Client: The site on this STAS domain-containing protein from Limnobacter mixes greasy helical side chains with arginines and lysines. How does a nanobody cover the nonpolar surface while accommodating those charges?

The target sequence is MITLDEKDNVLQAQVQAKVIDAKTAGLVRETLMEHVPRCRRFILDLQLCQLVDSGGLAGVVMLLKGMNANQCELVLCNLNKPVTSLFQLTRMDRLFKIEADVPAAQAYFKAQA

The starting nanobody, numbered sequentially rather than by an antibody scheme, is QVQLQESGGGLVQPGGSLRLSCAASGSLSSLNVMGWYRQTPGNQRELVATITSGGRPEYADSLKGRFTISRENAENTVYLQMNSLKPEDTAIYYCKYEQLIALGVFGEYWGQGTQVTVSS

Backbone model:
């Protein structure tokens, strides 16, 4: 399940799953992409996520690809240590905009306005 | 295959400014990082700045505040605005393009380089 909150033209999505696998990542992508192009700024909040498996990572990369292709911006936040390490090991931190928490992600978008 | 075309180098006085540009063409991906590196004679290339396709810049610590990296919304073109230039900024500046091939694997492409000379 995914909780959505839209504020100041930024769509915030919190993933309600402890594990992001291929199915969960696919659902996230489908849900967020339904708001393109009306929304162009997205926060994906992983506060409740404990693990991202290889299928989940591939799915989140596909989400970023879709966002970039549609001139949208995606910010990830609230990554725990294991998930942060996965992104660093796979060098995904080079592609994704990652902030510490939701306020930091919101501040990023506000500074661009 | 990715091709990079750099421009904007030249001779400038200390304190002056230059704007470098690099246009990428060919088999491009929206999952990429573009950047600028520089090289002086007898030394290895060093990072100047990078920017992700999502627009996140990173800079070498010593250059922060004087140089600004940006990219066009239409993508595939990266810019380096260089202000307050010093003689020690004299180098060949290379554009780099990296794109995701597989999870954890990036393909790398380099430009031919453009000379920047800061001299009175």
């Amino acid at each position: 399940m995914i909780t959505l909150d839209e504020k100041d033209n930024v769509l915030q999505a919190q993933v309600q799953a402890k594990v992001i696998d291929a199915k969960t990542a696919g659902l996230v992508r489908e849900t967020l992409m339904e708001h393109v192009p009306r929304c162009r700024r997205f926060i994906l909040d992983l506060q409740l996520c404990q693990l991202v498996d290889s299928g989940g990572l591939a799915g989140v990369v596909m989400l970023l690809k879709g966002m970039n292709a549609n001139q949208c911006e995606l910010v990830l936040c609230n990554l725990n240590k294991p998930v942060t390490s996965l992104f660093q090991l796979t060098r995904m931190d080079r592609l994704f905009k990652i902030e510490a928490d939701v306020p930091a992600a919101q501040a990023y978008f506000k500074a661009q306005a | 295959q990715v091709q990079l075309q750099e421009s904007g180098g030249g001779l400038v006085q200390p304190g002056g400014s230059l704007r470098l540009s690099c246009a990428a063409s060919g088999s491009l991906s929206s999952l990429n990082v573009m950047g600028w590196y520089r090289q002086t004679p007898g030394n290895q290339r060093e990072l100047v700045a990078t920017i992700t396709s999502g627009g996140r810049p990173e800079y070498a610590d010593s250059l922060k505040g004087r140089f600004t990296i940006s990219r066009e919304n239409a993508e595939n073109t990266v810019y380096l605005q260089m202000n307050s230039l010093k003689p020690e900024d004299t180098a060949i500046y290379y554009c780099k393009y990296e794109q995701l091939i597989a999870l954890g694997v990036f393909g790398e492409y380099w430009g031919q380089g453009t000379q920047v000379t800061v001299s009175s």

Consultant: Every complex here is a model, and every binding outcome a prediction rather than a measurement. Each trial modifies the running best.

Client: The binder's L31, in CDR1, rests against target L64 and K65. Is binding preserved with L31->F?

Consultant: No, predicted binding is reduced. The ring also reaches target V61 and L95, but the binder loses two hydrogen bonds to target N68, and its L100 leaves L95. The extra bulk probably displaces neighbours.

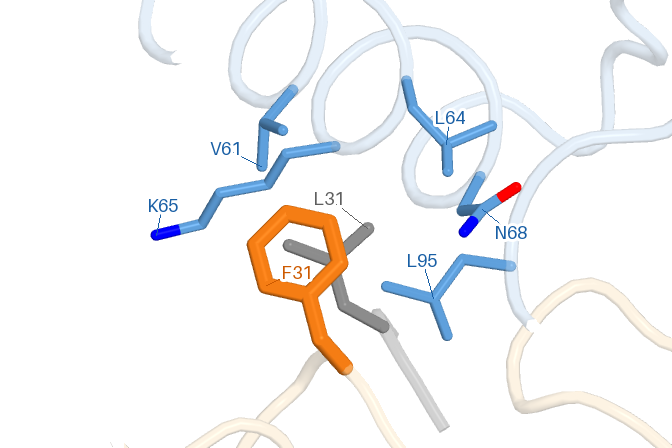
L31->F beside target V61, L64, K65 and L95, with the old side chain gray, the new orange and target residues blue. Here and below, any dashes link polar atoms that lie close in one sampled model; the text counts only contacts that most of the models share.

Client: In CDR3, L103 lies against target L57 and M92. What is expected of L103->M?

Consultant: Binding is likely comparable. Methionine keeps both contacts and adds target A58 and V61, so this helical patch seems to accept either nonpolar chain. Leucine stays.

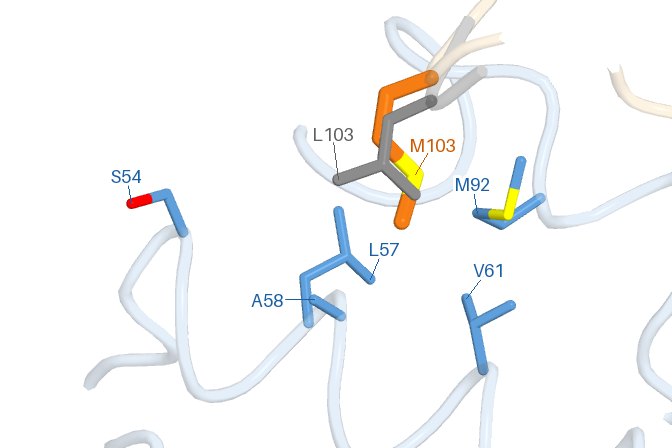
L103->M with target L57, A58, V61 and M92.

Client: CDR1's S30 hydrogen-bonds to target N68 and the backbone of K65. Does S30->G leave binding unchanged?

Consultant: No, predicted binding goes up, and G30 is carried forward. Glycine only grazes N68, while a close approach between binder R56 and target K97, both positive, disappears. That relief may help, but the cause is uncertain.

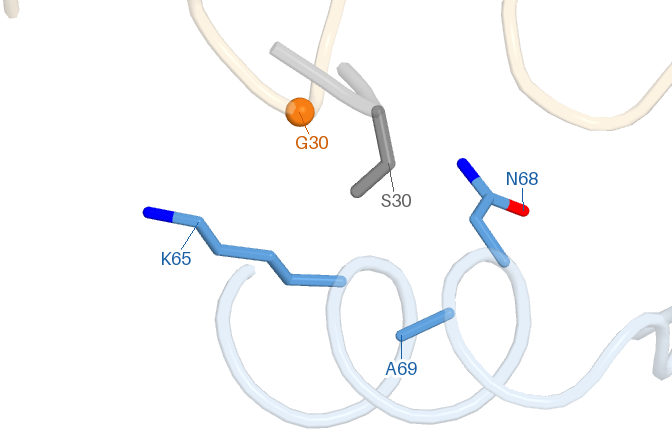
S30->G near target K65, N68 and A69.

Client: R56, in CDR2, now leans on target K97 and hydrogen-bonds to the F96 backbone. Is R56->Y harmful or helpful?

Consultant: Neither, by prediction. Tyrosine meets target K97 and Y108 and hydrogen-bonds to the L74 backbone, while binder G30 gains a backbone bond to N68. It looks like an even trade, and arginine stays.

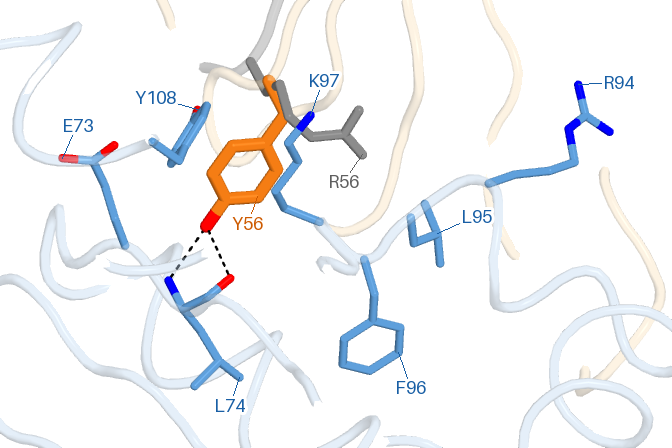
R56->Y among target L74, F96, K97 and Y108.

Client: G104, in CDR3, makes a backbone-to-backbone hydrogen bond with target T90. Does binding survive G104->R?

Consultant: No, predicted binding is greatly reduced, with no reliable placement of the binder. Arginine probably crowds this close approach and brings positive charge near target R91.

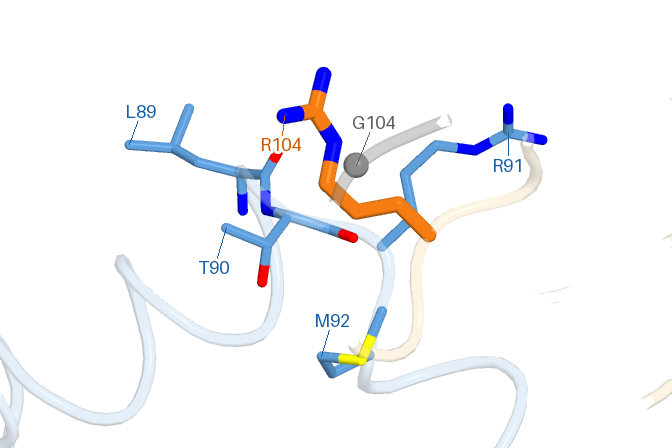
G104->R laid onto the earlier pose, by target T90, R91 and M92.

Client: CDR3's F106 nestles against target R91, M92 and L95. What is the outlook for F106->E?

Consultant: Binding is likely severely impaired, and the model settles on no trustworthy arrangement. Despite the nearby arginines, a carboxylate presumably cannot replace a ring covering methionine and leucine.

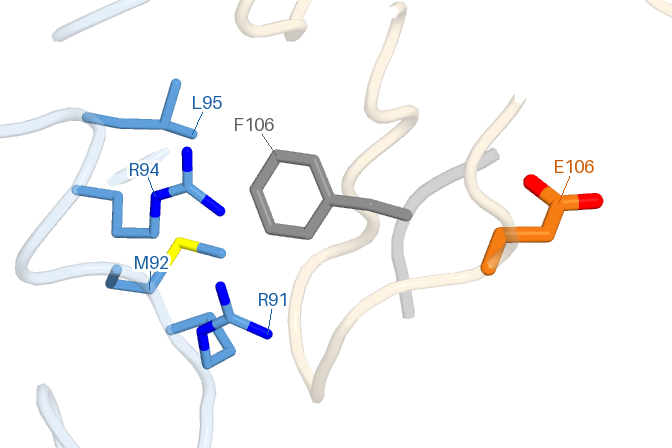
F106->E with target R91, M92, R94 and L95.

Client: T52, in CDR2, just brushes target R94. Does T52->V leave binding as it is?

Consultant: Yes, unchanged in the prediction. Valine brushes R94 too, though binder R56 loses its bond to target F96. The hydroxyl seems dispensable, but threonine stays.

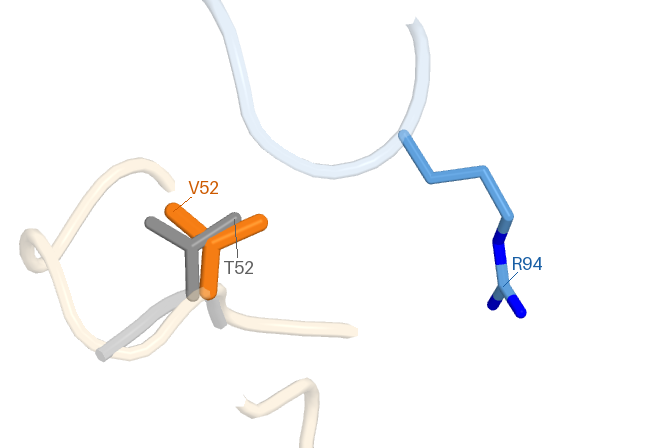
T52->V beside target R94.

Client: CDR1's N32 has only glancing contact with target L95. Does N32->I hurt or help?

Consultant: It apparently hurts predicted binding. Isoleucine is equally peripheral, so the contacts offer no explanation.

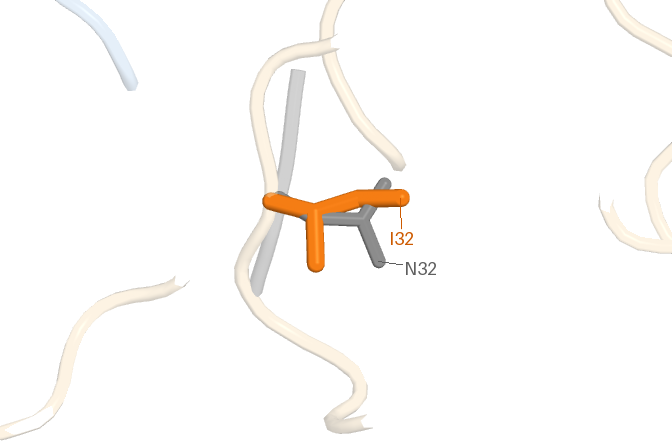
N32->I, with no target residue close enough to be drawn.

Client: Is binding preserved with G104->S, at the glycine whose backbone bonds to target T90?

Consultant: No, it is predicted to fall. Serine presses against T90, and the backbone bond is lost. Even a small side chain may crowd the loop or restrict a shape that glycine allows.

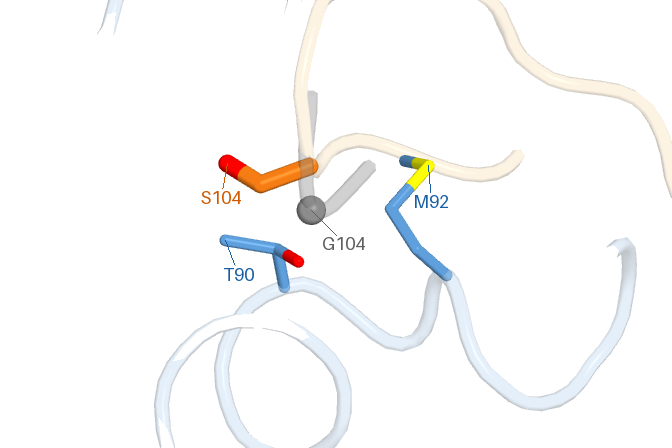
G104->S next to target T90 and M92.

Client: What is expected of F106->Y, at the ring covering target R91, M92 and L95?

Consultant: Binding is likely impaired. Tyrosine hydrogen-bonds to the R91 backbone and keeps L95 but loses M92. As with glutamate, polarity seems a poor exchange for nonpolar coverage.

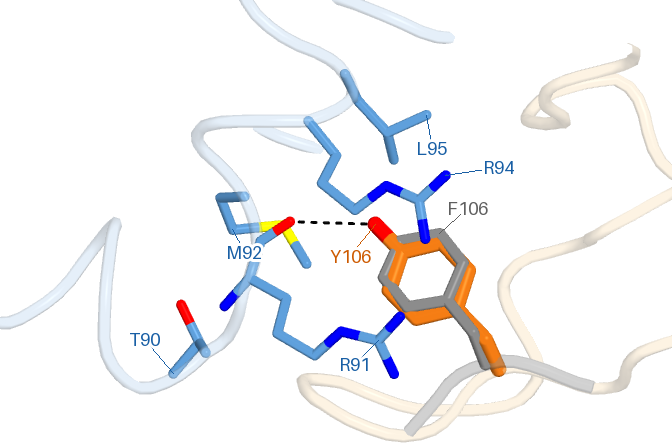
F106->Y with target R91, M92 and L95.

Client: E108, in CDR3, has no lasting contact with the target. Does E108->D leave binding unchanged?

Consultant: No, computed binding goes up, and D108 joins the running best. Aspartate forms a salt bridge with target R91, as does binder E98. The shorter chain probably positions its charge better, outweighing the lost hydrogen bonds from binder S53 to target N68 and from G104 to T90.

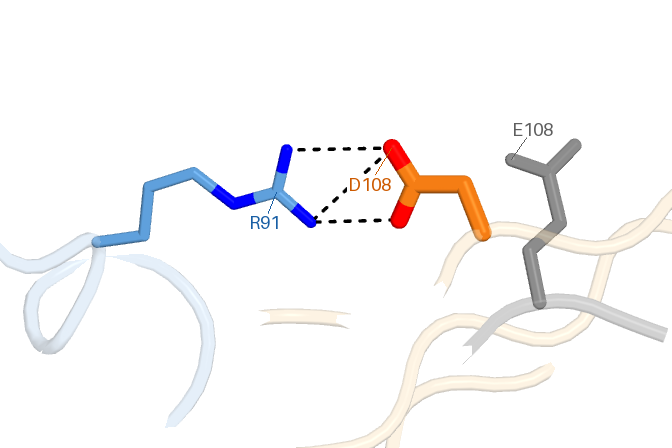
E108->D beside target R91.

Client: Binder G104 now only skims target T90. Is G104->R harmful or helpful here?

Consultant: Very harmful, the prediction suggests, with no dependable binding geometry. Glycine's value therefore seems to go beyond that backbone bond, perhaps to its size or flexibility.

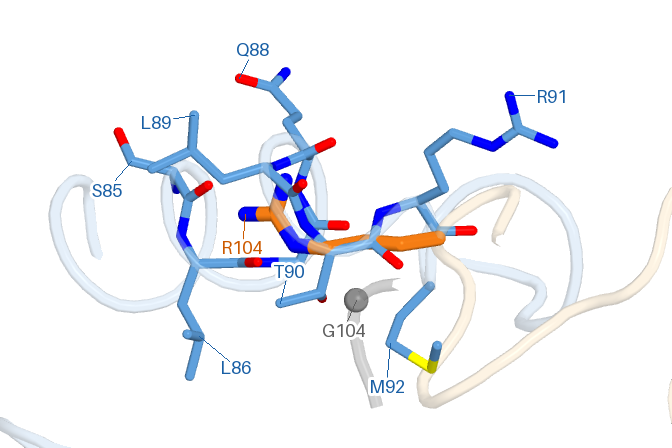
G104->R laid onto the earlier pose, near target L89, T90, R91 and M92.

Client: Binder G30 and CDR2's P57 make no consistent contact, while R56 bonds to the target's F96 backbone and sits against the like-charged K97. Is binding preserved with G30->S/R56->Y/P57->A?

Consultant: Preserved and improved, by prediction, so all three are carried forward. Y56 lies against target E73, K97 and Y108 and bonds to the L74 backbone, and binder T52 gains contact with L95. S30 grazes K65, while A57 makes no lasting contact. Removing repulsion and freeing the backbone may work together, but no single change earns the credit, and tyrosine alone is neutral in the earlier trial.

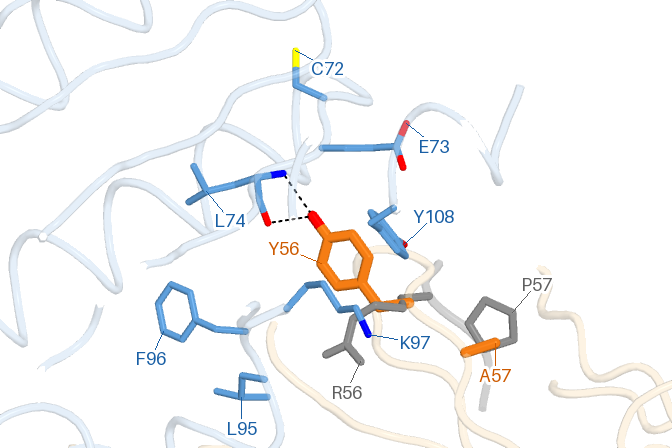
R56->Y/P57->A with target E73, L74, K97 and Y108.

Client: In this design, G104 lightly touches target T90 and M92. What is expected of G104->R?

Consultant: Binding is likely severely impaired, again without a credible docked arrangement. The remodelled CDR2 apparently does nothing to make room for arginine here.

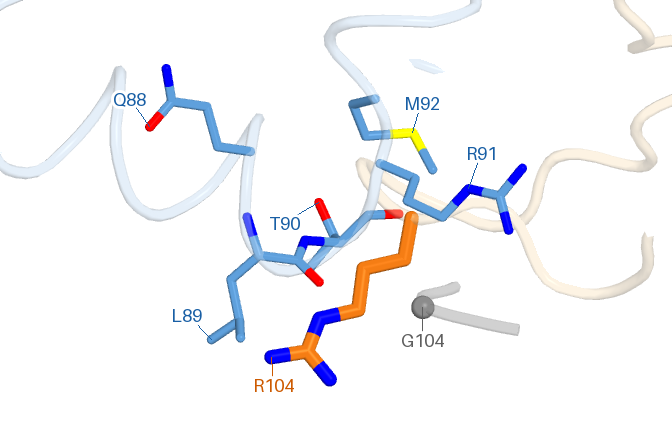
G104->R laid onto the earlier pose, beside target Q88, T90, R91 and M92.

Client: Binder D108 pairs with target R91. Does D108->E leave binding unchanged?

Consultant: No, predicted binding goes down. The salt bridge vanishes, and binder L31 leaves target L95. Binder S53, L103 and G104 regain contacts with N68, M92 and T90 respectively, without compensating. Since the charge is the same, chain length seems to matter.

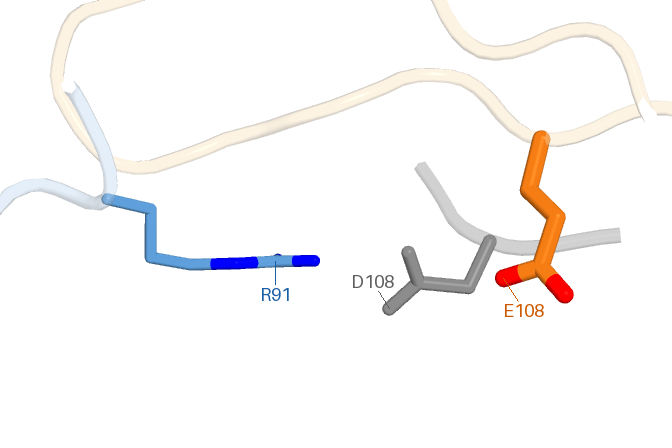
D108->E beside target R91.

Client: Binder S30 grazes target K65, CDR2's G54 grazes N68, and F106 covers R91, M92 and L95. Is S30->Y/G54->D/F106->K harmful or helpful?

Consultant: Apparently very harmful to predicted binding, leaving no reliable pose. Lysine in place of the ring, near target arginines, is a plausible culprit given the other results at 106, but the three changes cannot be separated.

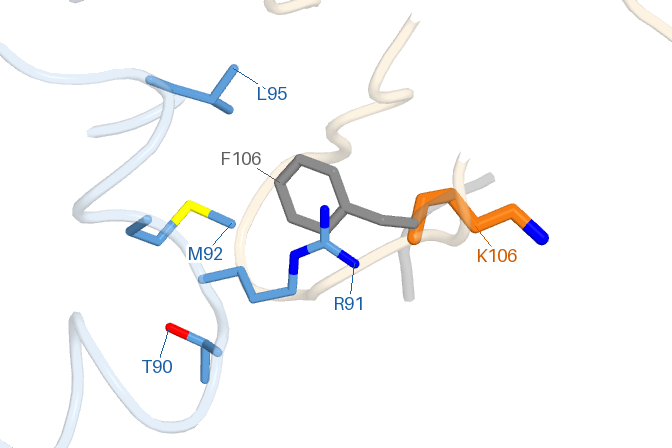
F106->K laid onto the earlier pose, with target R91, M92 and L95.

Client: Is binding preserved with S30->D, where serine makes that faint contact with target K65?

Consultant: Yes, essentially preserved in the model. Aspartate stays just as marginal and forms no salt bridge, so opposite charges merely being nearby seems insufficient. Serine stays.

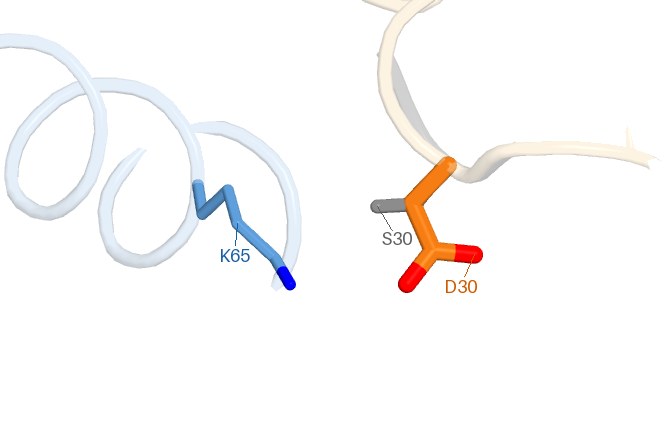
S30->D near target K65.

Client: What is expected of D108->N, at the aspartate bridging to target R91?

Consultant: Binding is likely severely impaired. Asparagine holds no steady contact, although binder S53, L103 and G104 recover the same contacts as with glutamate. It has aspartate's size without its charge, suggesting that this position needs both.

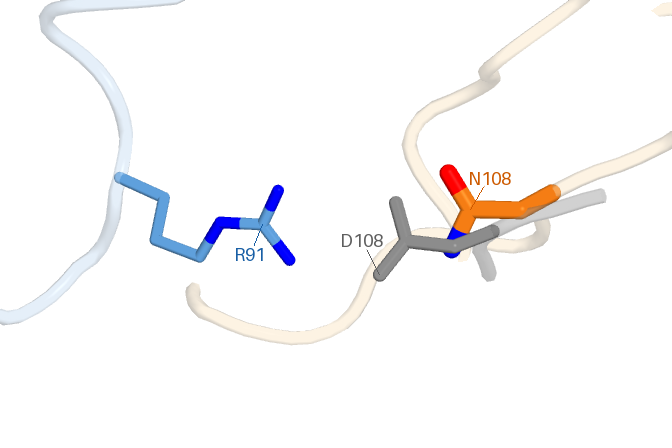
D108->N beside target R91.

Client: Binder T52 now sits against target L95. Does T52->D leave binding unchanged?

Consultant: No, predicted binding drops sharply, even though binder S53 regains its bond to target N68. Aspartate only brushes R94 and L95. With valine tolerated earlier, the likely problem is an unpaired charge beside a nonpolar surface.

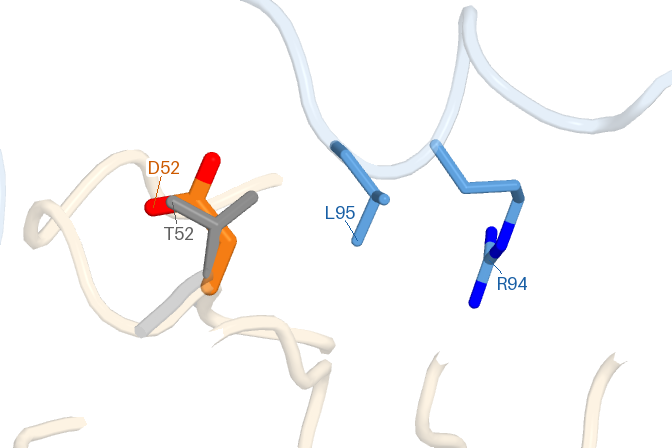
T52->D with target R94 and L95.

Client: Which design comes out best overall?

Consultant: The one carrying R56->Y/P57->A/E108->D, with position 30 back at serine. Its predicted binding is far better than the starting design's, and its interface is modelled with confidence.

Its sequence is QVQLQESGGGLVQPGGSLRLSCAASGSLSSLNVMGWYRQTPGNQRELVATITSGGYAEYADSLKGRFTISRENAENTVYLQMNSLKPEDTAIYYCKYEQLIALGVFGDYWGQGTQVTVSS

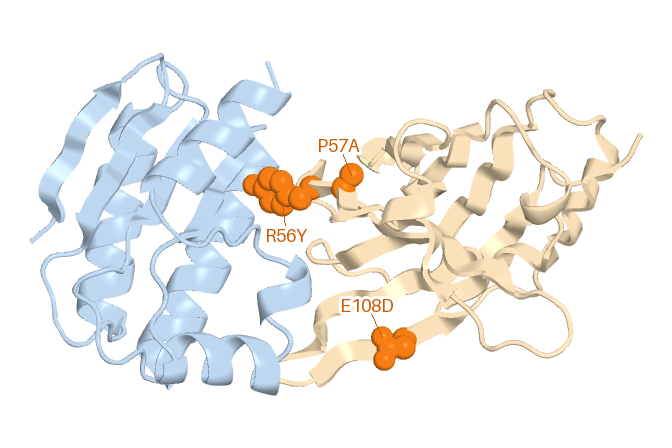
The whole final complex, with the target pale blue, the binder pale orange and side chains that differ from the start as orange spheres.

Client: So what does this target want from a binder?

Consultant: The predictions favor nonpolar coverage with precisely placed acids beside it. Binder F106 and L100 cover target M92 and L95, L31 meets L64, K65 and L95, and L103 meets L57 and A58. Phenylalanine is preferred at 106 and leucine at 31, while 103 also accepts methionine.

For the target's arginines, they favor a short acid, D108, against R91. In the modelled complex, binder E98 bridges to both R91 and R94, and E58 to R94, though neither is varied here. Y56 suits the surface around target K97 as part of the combination that includes A57. Position 52 prefers a small uncharged side chain, 104 glycine, and 32 its asparagine over isoleucine, while 30 tolerates several small residues.

They disfavor a side chain at 104, added polarity or charge at 106, an acid at 52, a ring at 31, and lengthening or neutralizing D108. Extra contacts alone do not promise better predicted binding, since a side chain can gain them while its neighbours lose theirs.